Student: The target is a thioredoxin domain-containing protein from Paenibacillus.

Target sequence: MYLFYIYSWYKACRMFASILEDFDATQRDDVRIVKLDVDENADTAAFYGVMSLPTTILFKDGKPVDKKIGFMHQVALAGWVSANVNNPAYV

Starting minibinder: EPRIYAPLDKKIAEENVRFFKRIAKENGNAEVFFKVIEEGDRVAVHAYLRKKSGEILPLQIFPAKNKKYAEKLKKLYEEVLAAQ

Computed backbone of the complex, before any changes:
Amino acid sequence: MYLFYIYSWYKACRMFASILEDFDATQRDDVRIVKLDVDENADTAAFYGVMSLPTTILFKDGKPVDKKIGFMHQVALAGWVSANVNNPAYV
Amino acid sequence: EPRIYAPLDKKIAEENVRFFKRIAKENGNAEVFFKVIEEGDRVAVHAYLRKKSGEILPLQIFPAKNKKYAEKLKKLYEEVLAAQ
């Protein structure tokens, strides 16, 4: 499972990047974080409908399964990722 | 070099402001406010919460093509916030 973090070099985006790094350092082997600079990846961002920053998109098996818009604190991030990793396993 | 810009769109702003007001209620009825921020060659409207403690939390960044566009976008968000 991949987590795409779409950002720009605004100060607040750099602060949220630290939350992602801490999450990645303590996270499970089943989630990989990819950071995309929106200015270098504008076509990709447009394809996924990114209209504001930051936007975080969760991919499972190469397909987008959820999208969160705006900043998240660490607890919200962990809960969101966990819910998506375990959702198909409930059935 | 194309860049992503947030749309000047009332329906999108209404959706976003509804979300900001829910987050504000969850944070002790925090105040939602907007600023035009310029960093390098970028300009954007930043949305914030101000908690009663004085703590300011970032909500969302709306990239703009230039300062004139950013001021229009800020005004749109302020008008939508006031109407809700």

All structures and binding outcomes here are computed, and none is measured in an assay.

For the first round, is p.Leu59Met a predicted gain, a loss or neutral for binding?

Tutor: Neutral. Binder strand residue 59 hydrogen-bonds to target Phe71 backbone to backbone, which methionine does as well as leucine. The starting sequence remains the working design.

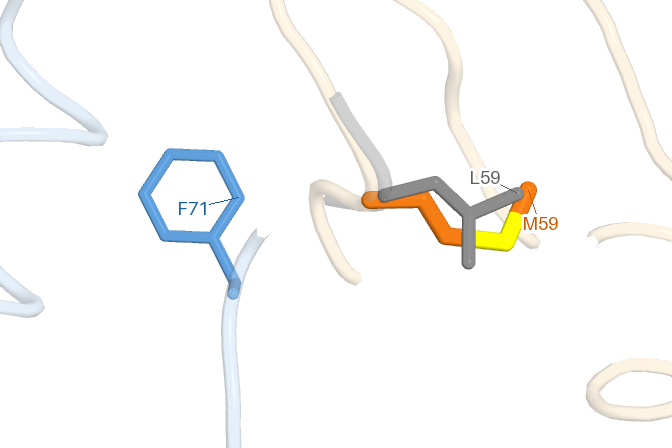
The p.Leu59Met mutation beside target Phe71, with the old side chain gray, the new one orange and target residues blue. These views use one predicted model apiece and draw its polar contacts as dashes; a bond that most other predictions lack is treated as absent in the text.

Student: Is p.Ile4Leu/p.Tyr5Arg/p.Pro7Lys/p.Phe62Trp expected to bind more or less avidly than the working design?

Tutor: Less avidly, with no reliable pose. In the working design, binder loop residue Ile4 rests against target Val38, Ala45, Ala46 and Met51. Binder Pro7 also meets Met51, Tyr5 grazes it, and Phe62 lies against target Ser52. Charges may suit this nonpolar patch poorly, but no mutation is isolated.

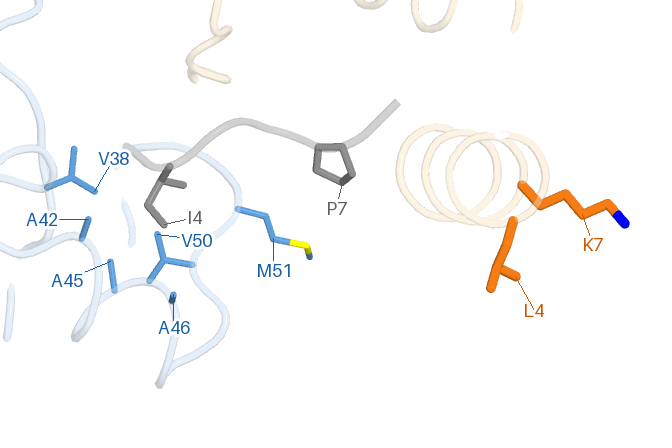
The p.Ile4Leu/p.Pro7Lys mutations laid onto the earlier pose, near target Val38, Ala45, Ala46 and Met51.

Student: True or false: p.Arg3Glu/p.Pro7Lys changes predicted binding very little.

Tutor: False; it deteriorates sharply, and the pose becomes uncertain. Binder Arg3 forms a salt bridge with target Asp39, which glutamate would probably repel. The proline against target Met51 goes too, so either mutation could be responsible.

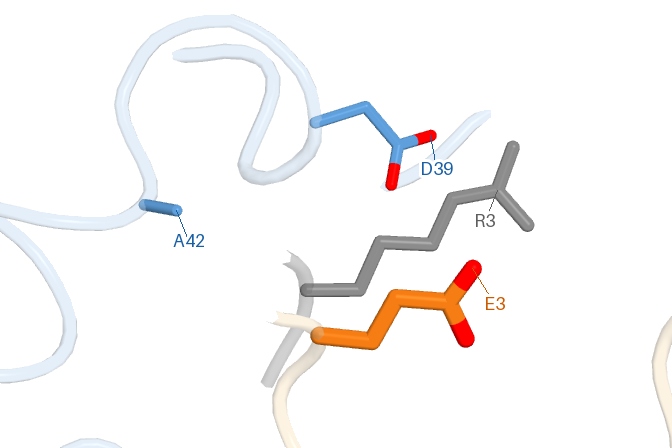
The p.Arg3Glu mutation near target Asp39 and Ala42.

Student: What's the computed outcome of p.Arg50Lys?

Tutor: No meaningful shift, so it is not kept. Neither side chain at this binder strand position makes lasting contact with the target.

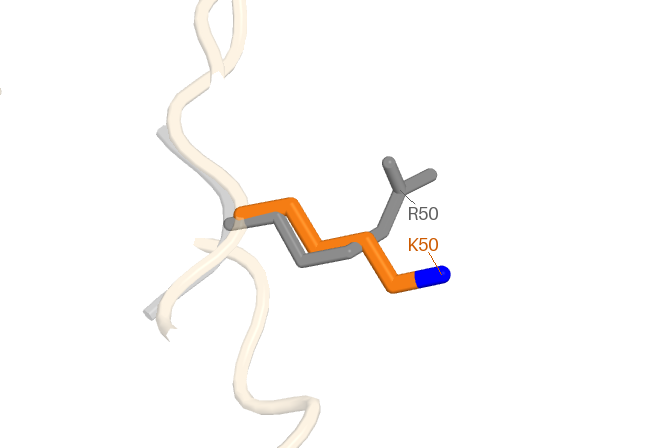
The p.Arg50Lys mutation, with no target residue close enough to draw.

Student: How would you label p.Val80Ala: gain, loss or neutral?

Tutor: Neutral in the prediction. Position 80, in the binder's second helix, has no stable target contact with either residue. The working design stands.

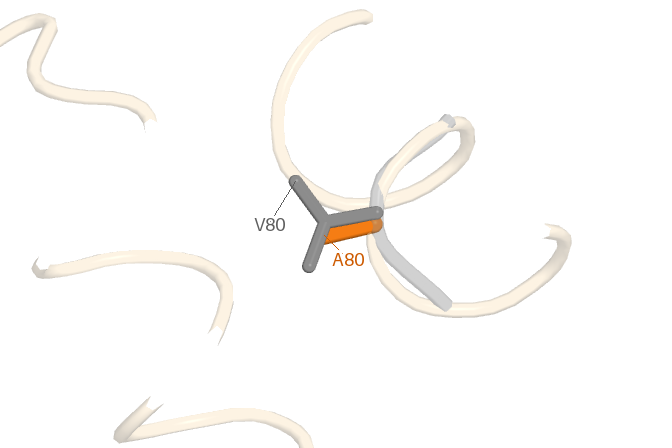
The p.Val80Ala mutation, with no target residue in range.

Student: Does p.Arg3Ala/p.Glu39Asp/p.Ala44Gly/p.Ile61Ala bind more or less avidly in the model?

Tutor: Less avidly, and it cannot be placed with confidence. Binder Glu39, Ala44 and Ile61 all touch target Tyr10, and Ile61 also reaches target Leu53 and Phe71. Shortening them probably leaves gaps, while the binder's Arg3 salt bridge disappears as well. Their separate costs are unknown.

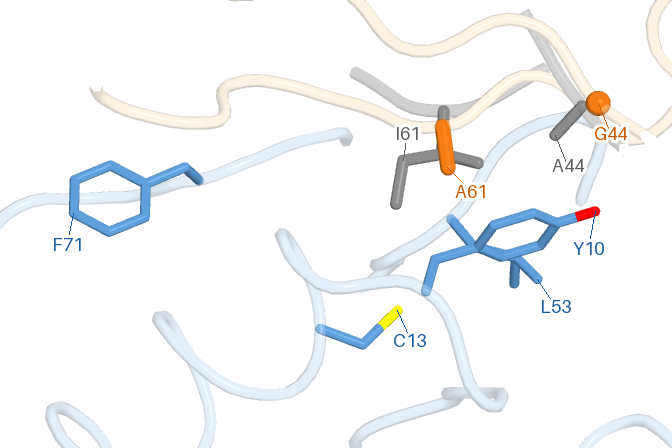
The p.Ile61Ala/p.Ala44Gly mutations near target Tyr10, Leu53 and Phe71.

Student: True or false: p.Ala6Glu/p.Glu39Trp/p.Ala44Leu/p.Phe62Ser leaves predicted binding much the same.

Tutor: False; it falls steeply, with no dependable pose. Bulkier residues at binder positions 39 and 44 may crowd target Tyr10. The variant also puts a charge near target Met51 and removes the ring lying against target Ser52, so the cause is unclear.

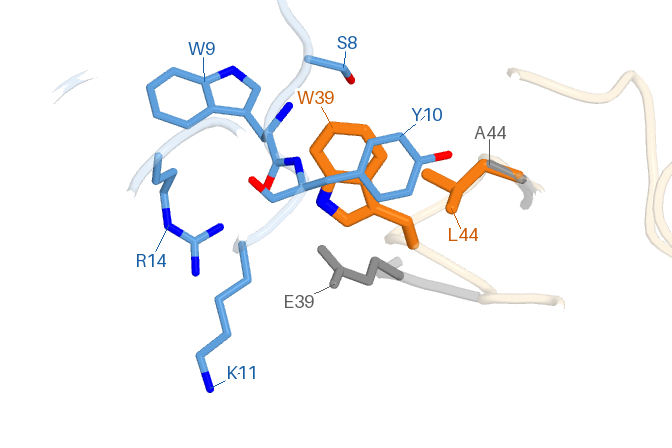
The p.Glu39Trp/p.Ala44Leu mutations laid onto the earlier pose, near target Trp9, Tyr10 and Lys11.

Student: What's the predicted outcome of p.Phe19Lys?

Tutor: A large improvement, and this becomes the working design. Phe19, in the binder's first helix, only brushes target Ile69, whereas lysine hydrogen-bonds to that residue's backbone. A long, flexible hydrogen-bond donor seems to suit this edge of the site better than a scarcely used aromatic ring.

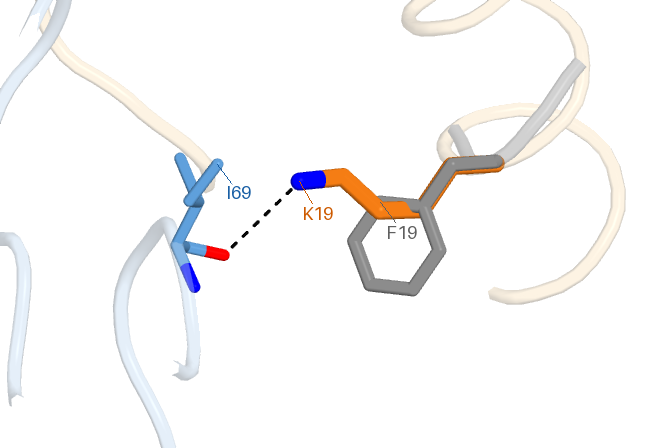
The p.Phe19Lys mutation beside target Ile69.

Student: Gain, loss or neutral for p.Ala44Leu by itself?

Tutor: A predicted loss. On the binder's second strand, leucine keeps alanine's contact with target Tyr10 and adds target Trp9. However, binder Arg3 no longer nestles against target Asp39, nor binder Pro58 against target Ala12. The extra bulk probably shifts the partners, so we keep alanine.

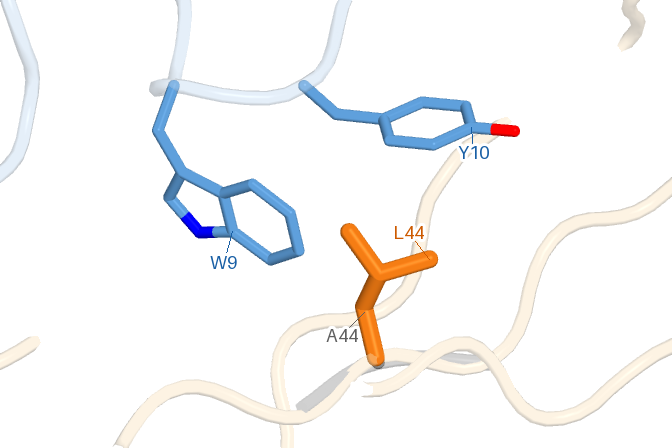
The p.Ala44Leu mutation beside target Trp9 and Tyr10.

Student: Should p.Tyr5Phe/p.Gln60Ile bind more or less avidly?

Tutor: Less avidly, by prediction. Binder residue 5 skims target Met51 either way. Isoleucine at binder position 60 still touches target Ser52, Ile69 and Gly70, but cannot make glutamine's hydrogen bond to Ser52. The binder's Arg3 salt bridge and Lys19 hydrogen bond also vanish. Losing the polar group is a plausible cause, though it is not isolated.

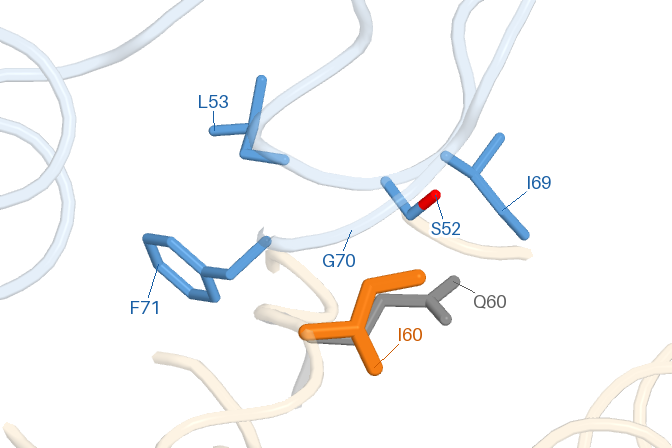
The p.Gln60Ile mutation among target Ser52, Ile69 and Gly70.

Student: True or false: p.Gln60His hardly alters computed binding.

Tutor: False; it deteriorates greatly, and no trustworthy pose remains. Histidine can form hydrogen bonds, but its rigid ring may not fit where the binder's glutamine lies among target Ser52, Ile69 and Gly70. Polarity alone seems insufficient here.

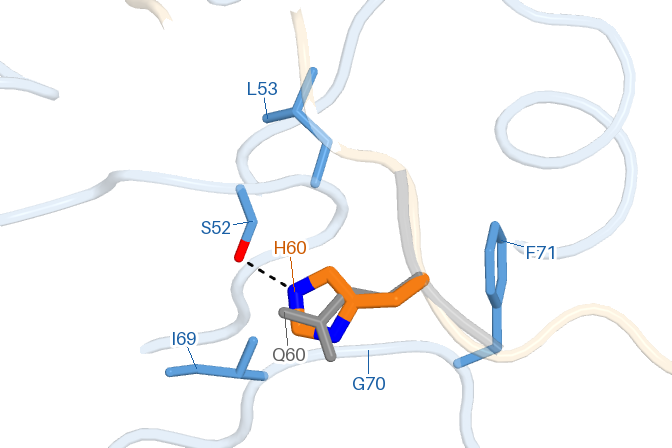
The p.Gln60His mutation near target Ser52, Ile69 and Gly70.

Student: What comes of p.Pro7Gly/p.Glu39Ile/p.Arg42Ala/p.Phe62Trp?

Tutor: A large predicted reduction, with the placement in doubt. Binder strand residue Arg42 leans on target Trp9 and forms a salt bridge with target Asp39, which alanine cannot do. The other mutations alter residues facing target Met51, Tyr10 and Ser52, so the blame cannot be assigned.

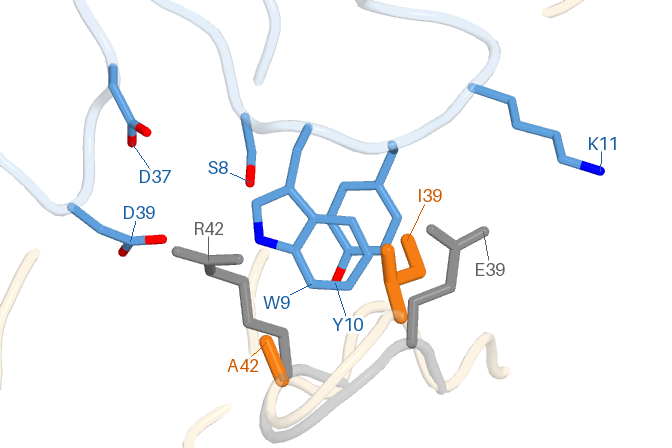
The p.Arg42Ala/p.Glu39Ile mutations laid onto the earlier pose, near target Trp9, Tyr10 and Asp39.

Student: Is p.Arg3Pro/p.Pro7Arg/p.Arg42Tyr/p.Ala44Ser a gain, a loss or neutral?

Tutor: A heavy predicted loss, again without a credible pose. Both binder arginines that pair with target Asp39 are gone, and more polar residues face target Met51 and Tyr10. Any of these could contribute, and the working design is unchanged.

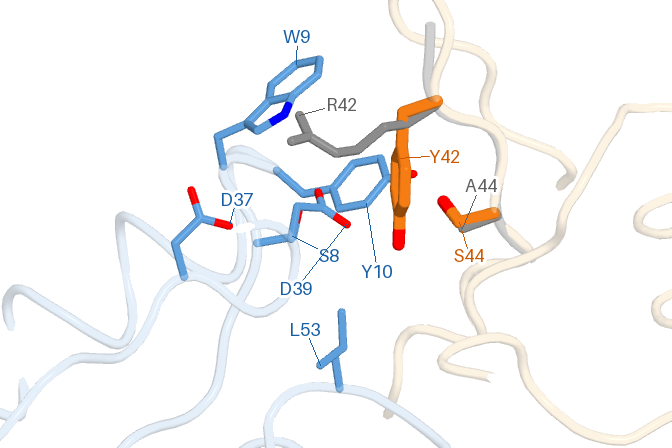
The p.Arg42Tyr/p.Ala44Ser mutations laid onto the earlier pose, near target Trp9, Tyr10 and Asp39.

Student: Is p.Ile61Leu modelled as binding more or less avidly?

Tutor: Less avidly. On the binder's third strand, leucine keeps the contacts with target Tyr10 and Leu53, including the backbone hydrogen bond to Leu53, but loses target Phe71. New hydrogen bonds from binder Glu39 and Val43 to target Lys11 and Tyr10, respectively, do not compensate. Isoleucine's branching probably fits this hydrophobic spot better.

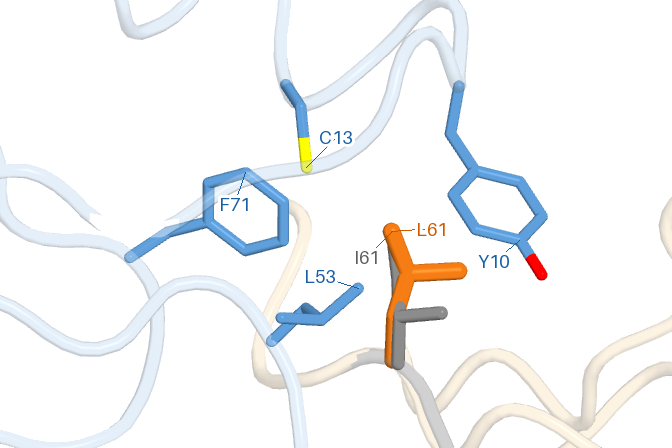
The p.Ile61Leu mutation among target Tyr10, Leu53 and Phe71.

Student: True or false: p.Ala6Val makes little difference to predicted binding.

Tutor: False; it deteriorates. Either residue only grazes target Met51. With valine, binder Ile4 gains target Val50, but binder Pro7 loses Met51 and binder Arg3 sits less snugly against target Asp39. The branched side chain may displace the loop, so alanine stays.

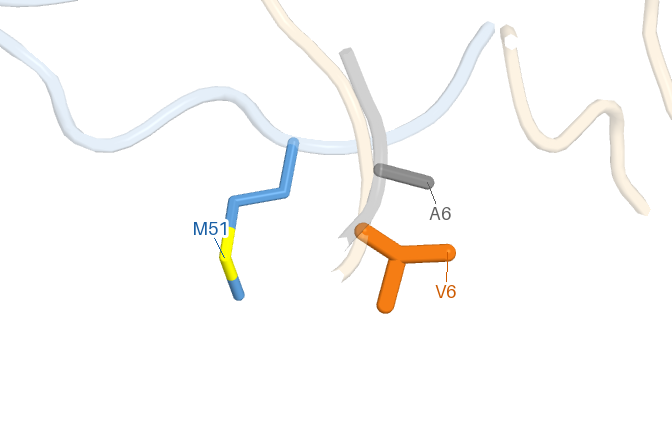
The p.Ala6Val mutation beside target Met51.

Student: What's the binding outcome of p.Val43Leu/p.Gln60Glu?

Tutor: A predicted improvement, and both mutations join the working design. Binder residue 43 only lightly touches target Tyr10, before and after. Glutamate at binder position 60 has nearly glutamine's shape, and keeps the hydrogen bond to target Ser52 and the contacts with Ile69 and Gly70. These unchanged contacts do not explain the gain, and neither mutation can be credited alone.

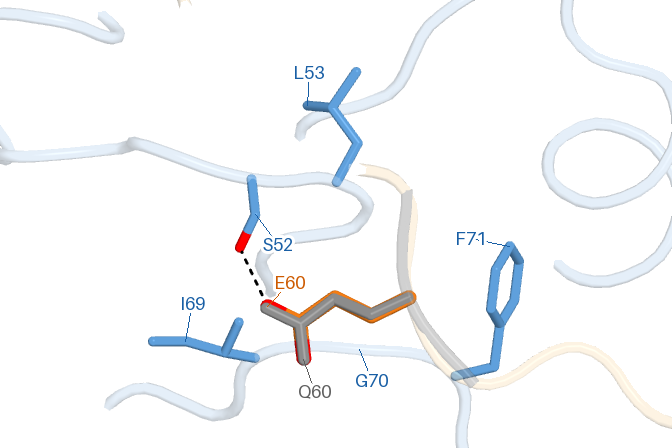
The p.Gln60Glu mutation among target Ser52, Ile69 and Gly70.

Student: Gain, loss or neutral for p.Glu1Ser/p.Ala30Gly/p.Arg50Lys/p.Leu59Met?

Tutor: A predicted gain, and all are carried forward. Binder Ser1 just reaches target Asp39, where glutamate had no steady contact. Binder positions 30 and 50 still make no lasting contact, and Met59 keeps the backbone bond to target Phe71. Removing a negative charge near Asp39 might help, but that is untested alone. The mutations at 50 and 59 were each neutral earlier.

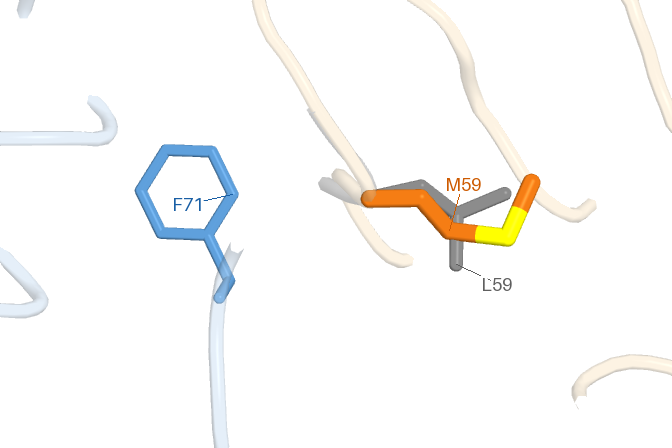
The p.Leu59Met mutation beside target Phe71.

Student: Which design is best overall?

Tutor: This latest one, which combines p.Glu1Ser/p.Phe19Lys/p.Ala30Gly/p.Val43Leu/p.Arg50Lys/p.Leu59Met/p.Gln60Glu. It is predicted to bind far better than the start, with a confidently modelled interface.

Its sequence: SPRIYAPLDKKIAEENVRKFKRIAKENGNGEVFFKVIEEGDRLAVHAYLKKKSGEILPMEIFPAKNKKYAEKLKKLYEEVLAAQ

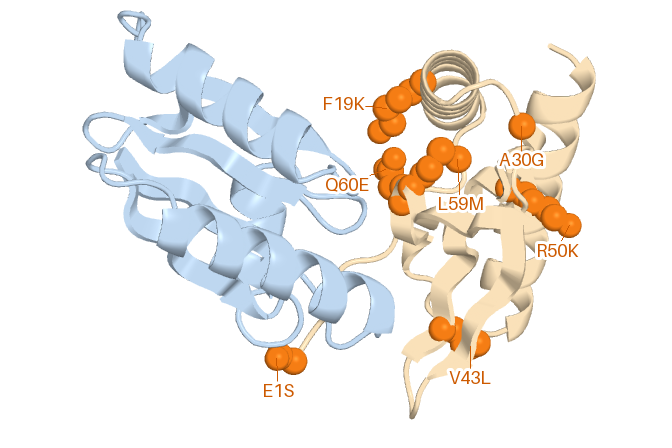
The whole final complex, with the target pale blue, the binder pale orange and side chains that differ from the start as orange spheres.

Student: What does this target want from a binder?

Tutor: The predictions favor a strand whose backbone hydrogen-bonds to target Phe71 and Leu53, through binder positions 59 and 61. Leucine or methionine serves at 59, but 61 prefers isoleucine, which reaches target Tyr10, Leu53 and Phe71 together. Between them, position 60 does best with glutamine or glutamate, slender partners for target Ser52. Binder Pro58, Phe62 and Pro63 add packing on either side.

Around target Tyr10, the favored designs keep a small alanine at binder position 44, along with Glu39 and His46. Binder Arg3 and Arg42 supply positive charge for target Asp39, while nonpolar Ile4, Pro7 and Ile12 cover target Met51. Support for the arginines, Ile4 and Pro7 comes only from contacts and combined mutations. Lysine at binder position 19 gives the clearest single gain, although its hydrogen bond to target Ile69 is not among the final model's main contacts.

The predictions argue against extra bulk at binder positions 6 and 44, histidine at 60 and leucine at 61. More tentatively, they discourage removing the arginines that face target Asp39 or placing charges against target Met51.